A helical minibinder against a bacterial manganese transport regulator

The binder covered a surface of the bacterial manganese transport regulator formed by neighboring helices and their connecting loops. Leucines, a tyrosine and other nonpolar side chains lay there among acidic and basic residues. All structures and binding effects described here were computed, and none was measured.

The target sequence: MEKPALTDAIQDYLREIYKLGSEEDPVSVTALAKRLGVSPASASAMVKKLAALGLAEHRPYGGVTLTAAGERVALEIIRHHRLLELYLAETLGLDIDDVHDEAERLEHAISEELEAKIDRALGYPTHDPHGDPIPDRDLKWPQSAAAASSRRAKRSPRSFTR

The starting binder, 91 residues long: MEREYSIEELIEFFEKLRDEGALSERERSILENLISRLRDSGLESIPVDESILEKIREYARKKKKGEASPEDRAQFLLAVAAVSLKLLEAR

The two are predicted to dock like this:
Amino acid sequence: MEKPALTDAIQDYLREIYKLGSEEDPVSVTALAKRLGVSPASASAMVKKLAALGLAEHRPYGGVTLTAAGERVALEIIRHHRLLELYLAETLGLDIDDVHDEAERLEHAISEELEAKIDRALGYPTHDPHGDPIPDRDLKWPQSAAAASSRRAKRSPRSFTR
Amino acid sequence: MEREYSIEELIEFFEKLRDEGALSERERSILENLISRLRDSGLESIPVDESILEKIREYARKKKKGEASPEDRAQFLLAVAAVSLKLLEAR
Repeated sequence: MEKPALTDAIQDYLREIYKLGSEEDPVSVTALAKRLGVSPASASAMVKKLAALGLAEHRPYGGVTLTAAGERVALEIIRHHRLLELYLAETLGLDIDDVHDEAERLEHAISEELEAKIDRALGYPTHDPHGDPIPDRDLKWPQSAAAASSRRAKRSPRSFTR
Repeated sequence: MEREYSIEELIEFFEKLRDEGALSERERSILENLISRLRDSGLESIPVDESILEKIREYARKKKKGEASPEDRAQFLLAVAAVSLKLLEAR
């Protein structure tokens, strides 16, 4: 896959556009700038760059939406980061706050092969140590913690209670 | 390529790096945690990829020379985590 090396800034924007999209769709450039702590001019420039990369769509007065490709990248970034936080907390005994900074640095260095090994070793976790959901390998969200619990049965005849 | 390392070899390896004095207190604490778990494992040996241990050694060298980058520290943490995972898998 010709996956370009996305800068930290591009990744932050995609993640935050995705998150804001649950509150406001399309996402305004002003809301995005406020969330990221940058000027509206900087946010506008980055949104144009995301559009040129095919990861977002920006209309002059309609805000920003992620393309299907942009949404996939955002979910991959979220999954990558949350899996890594859980892994480092469990294998190194780090405080969750300490591991966050390390996870941000590491996410650029971890391969998809290593991510898959981490996912399996942790037992395919659905939530990180803070209770935030982790997208699965197909980039699908688990339900909320309560909904995920009710969904654990999945109505399978083979004893969902396990 | 993985090879079998005795638990004693691994403890000695990590103790040496911890004791060199170049690592931060947090980094030493991480190694102490792994050393403790190795001692308490009840195992004789575990398989570890030699390149993982080399990454750990390389970080300590760079840290000693003041040349370690944030990315080098990230690779160190991943390598230590990988040894910890091998220990957990061997149970």

The binder met this surface with its second and fourth helices. Each candidate was made by editing the best design so far, called the template, and was compared with it. Throughout, edited residues belong to the binder, and the partners they touch belong to the target.

The first candidate carried A74G and L78I in helix 4, where Ala74 and Leu78 both rested against target Leu106. Predicted affinity was lower, and the template stayed. Ile78 still reached Leu106, but Gly74 only grazed it. Losing a methyl group may have loosened the fit, and both new residues favor helices less than those they replaced.

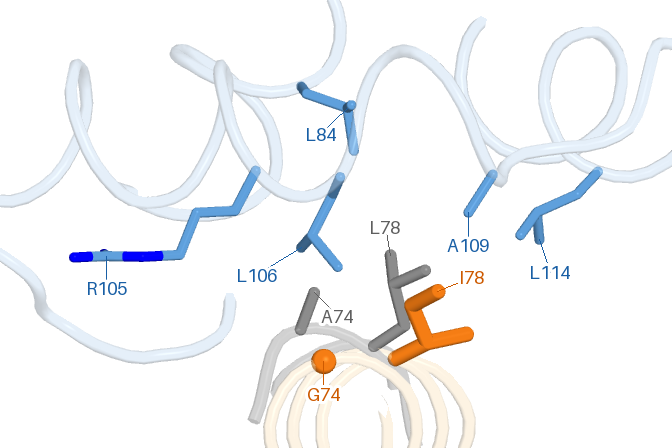
L78I and A74G near target Leu106, Ala109 and Leu114, with old side chains in gray, new ones in orange and target residues in blue. These views use one predicted model apiece and draw its polar contacts as dashes; the text counts only contacts that most of the models share.

R26M and R73Q changed a pair of arginines. Arg26, in helix 2, lay against Leu94 and formed a salt bridge with Asp98, while Arg73, in helix 4, paired with Glu102. The result was a predicted loss, and the edits were dropped. No reliable bound structure emerged. Neutral replacements could not have kept either salt bridge, which plausibly mattered on this acidic patch.

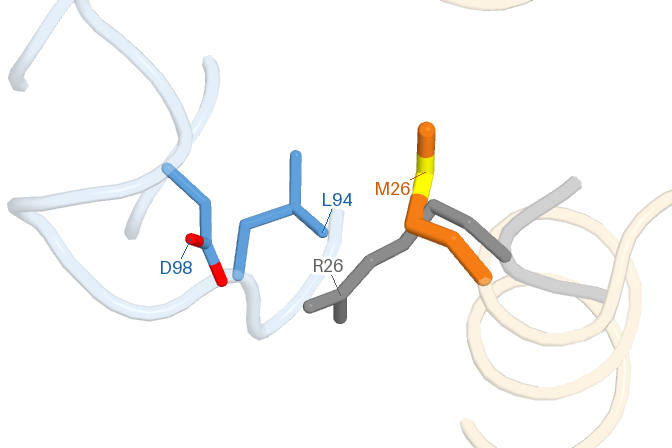
R26M beside target Leu94 and Asp98.

The next candidate combined I30M with A82V. Ile30, in helix 2, contacted Leu92 and Leu94, and Ala82, in helix 4, just brushed Tyr87. The pair was predicted to destabilize the complex severely and was discarded. The binder could not be placed with confidence. Both replacements were still nonpolar, so their shapes may have been at fault.

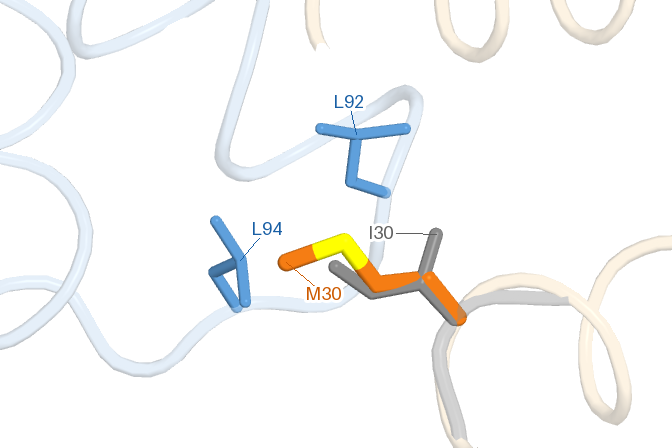
I30M near target Leu92 and Leu94, with the variant overlaid on the earlier design's pose.

R73Y replaced the arginine paired with Glu102, and L85M replaced a helix 4 leucine that touched Tyr87 and Ala121. Together they gave a predicted gain and formed the new template. Tyr73 both hydrogen-bonded to Glu102 and lay against it, while Met85 kept the old partners and added Thr91 and Leu122. Binder Ile30 lost touch with Leu92. The broader packing of either new side chain may have outweighed the missing salt bridge.

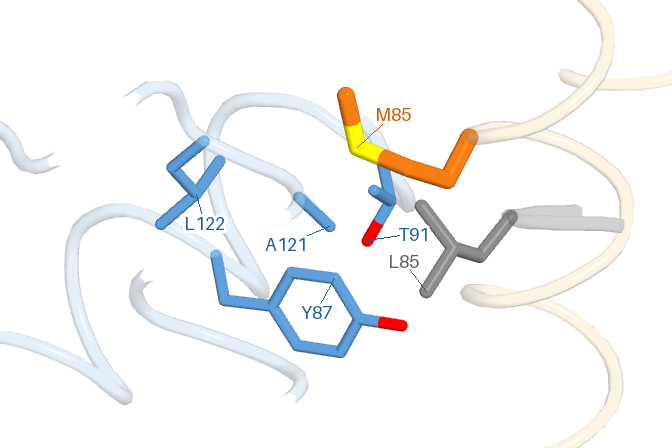
L85M among target Tyr87, Thr91, Ala121 and Leu122.

I30V shortened the residue resting on Leu94, and L88M altered a helix 4 leucine that scarcely reached Glu90. Predicted affinity was essentially unchanged, so the template was retained. Met88 settled against Glu90, Val30 only skimmed Leu92 and Leu94, and binder Arg37 lost its hydrogen bond to the Thr91 backbone. These changes may have offset one another.

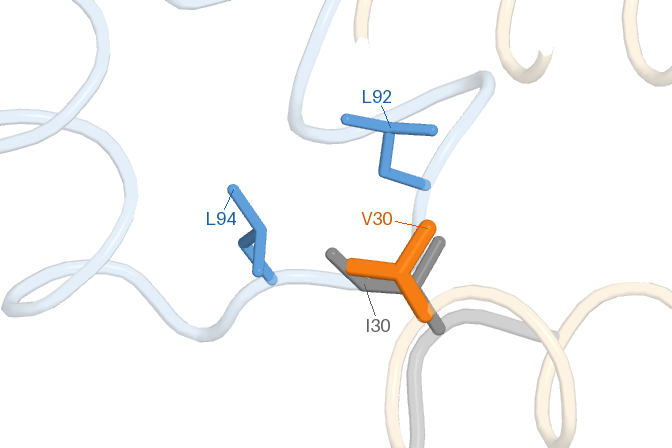
I30V beside target Leu92 and Leu94.

L78Y and A82G followed. In this template Leu78 sat against Ile110 and Leu114, and Ala82 remained in faint contact with Tyr87. A large predicted loss ruled the candidate out, and its bound position was uncertain. Tyrosine may have been too bulky for the nonpolar space around position 78, or glycine may have weakened the helix.

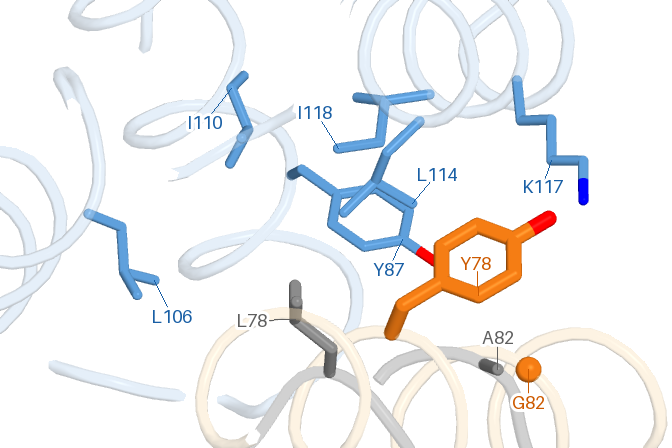
L78Y and A82G near target Tyr87, Leu106, Ile110 and Leu114.

L77A and A81R changed the middle of helix 4, where Leu77 touched Leu92, Glu102 and Leu106, and Ala81 fitted against Tyr87, Thr91 and Leu92. Predicted affinity was far lower, and neither edit was kept. There was no dependable model of the complex. Alanine probably left a gap, while arginine brought a long, charged chain into a space that had held a methyl group.

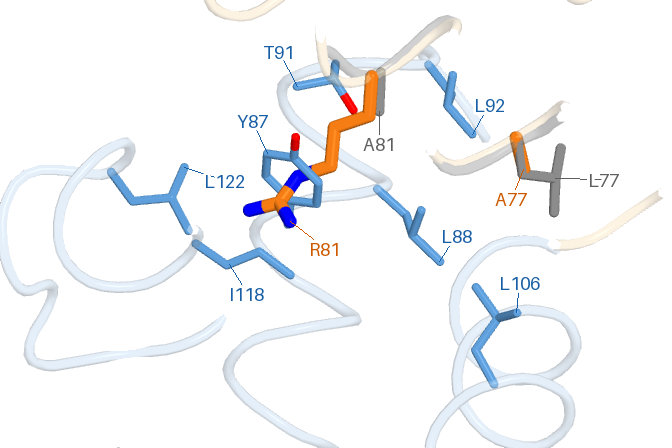
A81R and L77A near target Tyr87, Thr91, Leu92 and Leu106, with the variant superposed on the earlier design's pose.

Another candidate paired R26Y with S84Q. Arg26 by then formed salt bridges with Asp98 and Glu102, and Ser84, in helix 4, lay against Thr91 and hydrogen-bonded to its backbone. The edits were predicted to destabilize the complex greatly and were set aside. With the pose unresolved, the lost positive charge and the extra length of glutamine were both plausible causes.

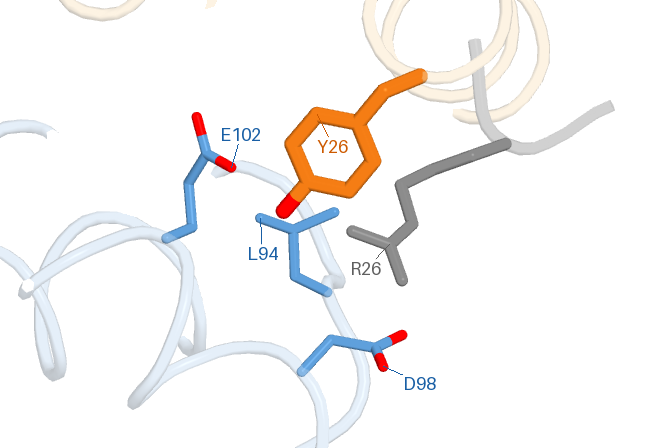
R26Y near target Leu94, Asp98 and Glu102.

L77M was then tried with L88M. Leu77 contacted Leu92, Glu102 and Leu106, whereas Leu88 hardly met Glu90. Predicted affinity was higher, and this candidate became the template. Met77 kept the same partners, Met88 lay against Glu90 and Thr91, and binder Ile30 regained Leu92. Flexible, unbranched methionine may have followed the surface more closely. L88M had brought no net change alongside I30V, which hinted at a role for Met77 without establishing one.

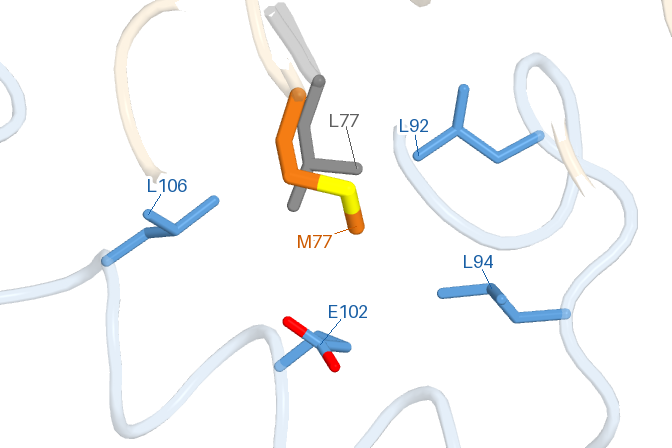
L77M among target Leu92, Leu94, Glu102 and Leu106.

I30V returned, this time with P70E. Ile30 touched Leu92 and Leu94, while Pro70, in helix 4, had no lasting contact with the target. The pair was predicted to stabilize the complex and was carried forward. Glu70 formed a salt bridge with Arg105, and Val30 kept only Leu92. Binder Arg37 lost its bond to the Thr91 backbone, and binder Tyr73 and Met77 stopped packing against Glu102. The new charge pair was the likeliest benefit, although P70E was not tested alone.

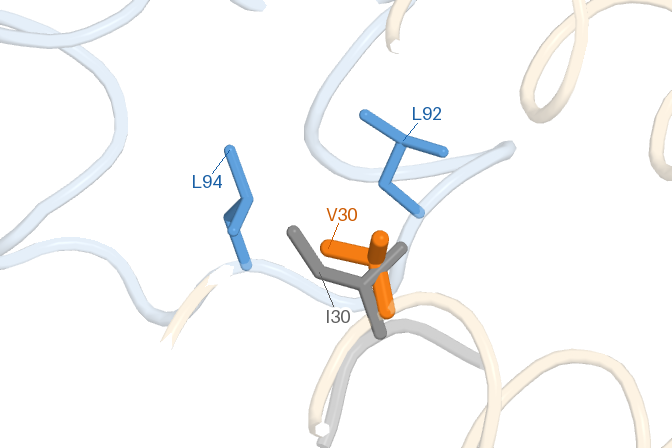
I30V next to target Leu92 and Leu94.

R26Y was next combined with M85K. Arg26 lay on Leu94 and paired with Asp98 and Glu102, and Met85 touched Tyr87, Thr91 and Ala121. The predicted loss was large, leaving the template in place. Tyr26 rested on Glu102 without replacing the salt bridges. Lys85 paired with Glu90 and kept Thr91 but left Tyr87 and Ala121, while binder Met77 and Leu78 lost Leu106 and Ile110, respectively. The new salt bridge apparently could not repay the pairing and packing given up.

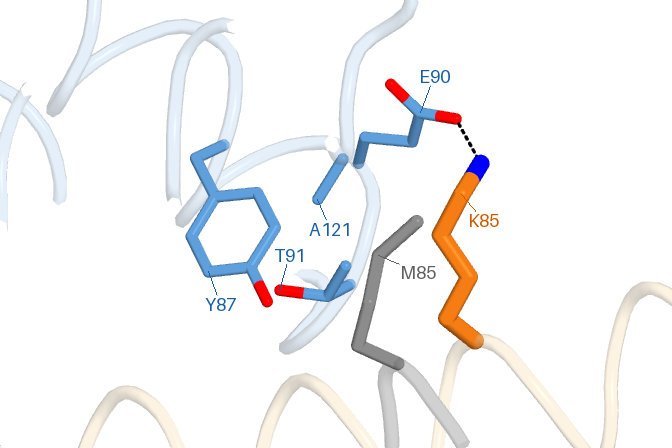
M85K near target Tyr87, Glu90, Thr91 and Ala121.

A74Y and L78E altered an alanine that lightly touched Leu106 and Ala109 and a leucine that rested on Ile110. Predicted affinity fell steeply, and the candidate was abandoned. No trustworthy pose was found. A tyrosine ring may have crowded position 74, and burying glutamate among nonpolar residues would have stripped water from its charge.

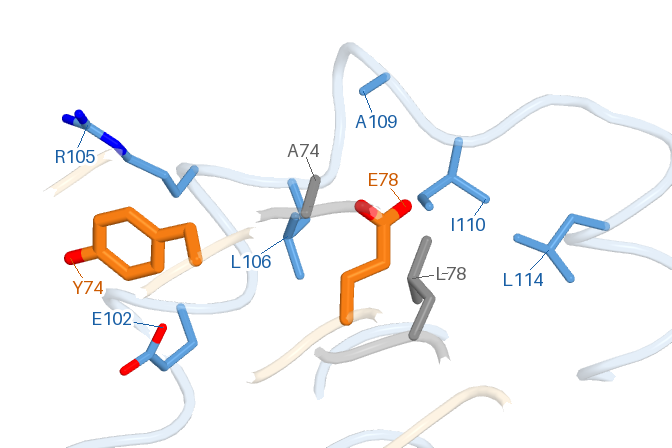
L78E and A74Y near target Leu106, Ala109, Ile110 and Leu114.

L78E, again replacing the leucine on Ile110, was also paired with Y73K. Tyr73 hydrogen-bonded to Glu102 and lay against Arg105 and Leu106. This too was a large predicted loss, with no well-defined complex, and the template stood. Lysine could in principle have paired with Glu102, but it lacked the ring's flat surface. Glu78, shared with the previous candidate, was the common suspect.

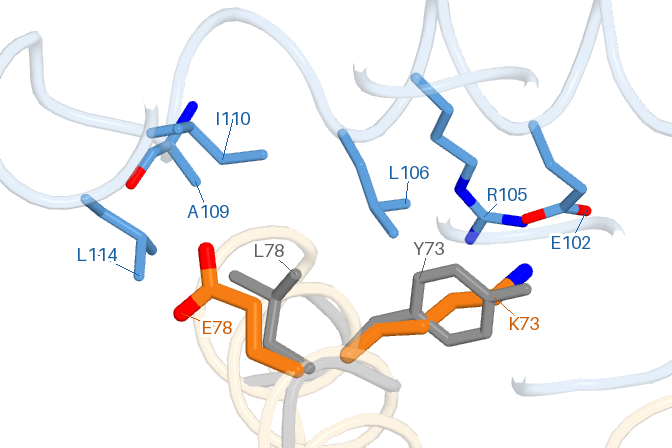
L78E and Y73K near target Glu102, Arg105, Leu106 and Ile110, with the variant overlaid on the earlier design's pose.

R37M was a single edit in helix 2, where Arg37 now hydrogen-bonded to the Glu90 backbone. It was predicted to stabilize the complex and entered the template. Met37 lay against Thr91, binder Asn33 met Leu92 and hydrogen-bonded to its backbone, and binder Leu78 reached Ala109. In exchange, binder Tyr73, Met77 and Ala81 lost Leu106, Leu92 and Thr91, respectively. The gain could be assigned to this edit, perhaps because a nonpolar chain let helix 2 settle more favorably than arginine, whose bond had shifted between designs.

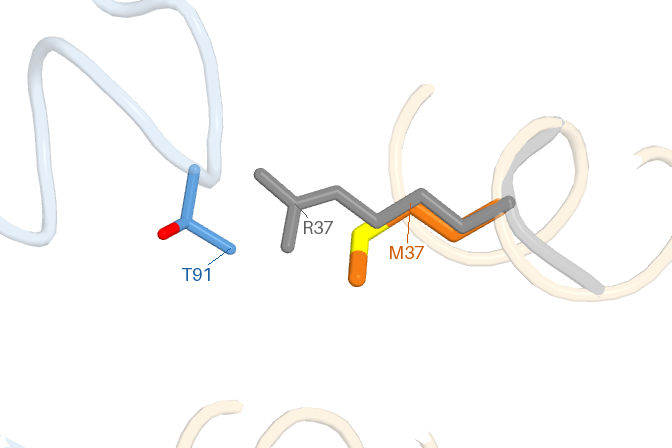
R37M beside target Thr91, with the old binder superposed on the new pose.

E70P and M85L restored starting residues in place of Glu70, which paired with Arg105, and Met85, which touched Tyr87, Lys117, Ile118 and Ala121. Predicted affinity was much lower, so both were rejected. Pro70 made no stable contact, and Leu85 kept all those partners except Ala121. The lost salt bridge and shorter reach probably outweighed a new hydrogen bond from the binder's Ala81 backbone to Tyr87 and the separation of binder Lys86 from the like-charged Lys117.

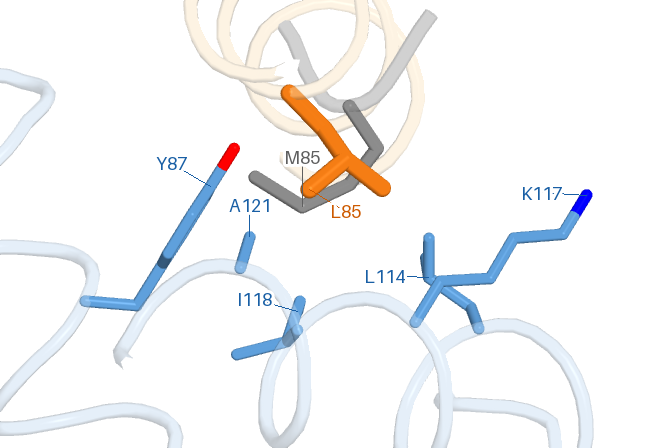
M85L among target Tyr87, Lys117, Ile118 and Ala121.

V30Y enlarged a valine that only grazed Leu92 and Leu94, and M88L replaced a methionine now resting on Ala121. A large predicted loss followed, and the template was kept. Tyr30 packed against both leucines, but Leu88 made only glancing contacts. Binder Arg26 lost Leu94, binder Met37 lost Thr91, and the hydrogen bond of binder Asn33 moved from Leu92 to Thr91. The ring may have displaced helix 2, though the weaker contact at position 88 could also have contributed.

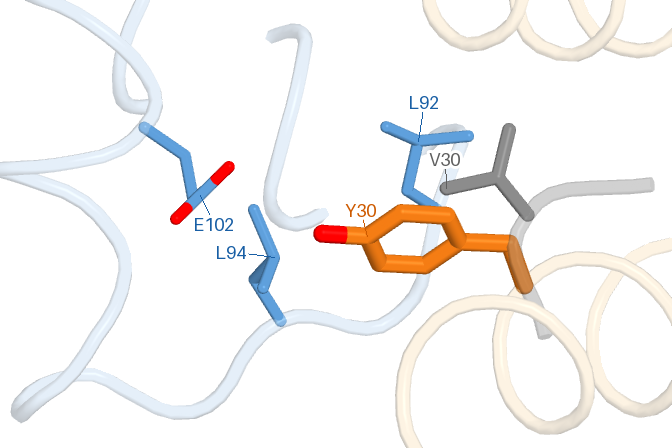
V30Y near target Leu92, Leu94 and Glu102.

The best design overall carried I30V, R37M, P70E, R73Y, L77M, L85M and L88M. Its predicted affinity was far higher than the starting binder's, and its interface was modelled with confidence.

Its sequence: MEREYSIEELIEFFEKLRDEGALSERERSVLENLISMLRDSGLESIPVDESILEKIREYARKKKKGEASEEDYAQFMLAVAAVSMKLMEAR

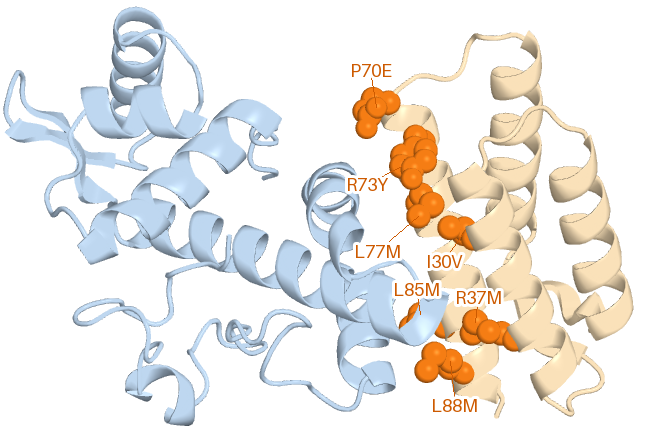
The whole final complex, with the target in pale blue, the binder in pale orange and side chains changed from the start as orange spheres.

On this target, the predictions favored a nonpolar face on binder helix 4. Met77 and Leu78 covered target Leu106, with Leu78 extending to Ala109, Ile110 and Leu114. Val80 met target Leu92, the small Ala81 and Ser84 fitted against target Tyr87, and Met85 and Met88 reached target Ala121. In helix 2, methionine was preferred to arginine at position 37, beside target Thr91. The favored polar residues matched their partners: binder Arg26 with target Asp98 and Glu102, binder Glu70 with target Arg105, binder Tyr73 with target Glu102, and binder Asn33 with the backbone of target Leu92.

The predictions disfavored removing the positive charge at binder position 26, placing charges at 78, 81 or 85, adding aromatic bulk at 30, 74 or 78, and putting glycine in helix 4. These warnings came from paired edits, so each was an inference about an individual position. Overall, the modelled complexes favored well-fitted nonpolar side chains over the target's hydrophobic patch, with complementary charges around it.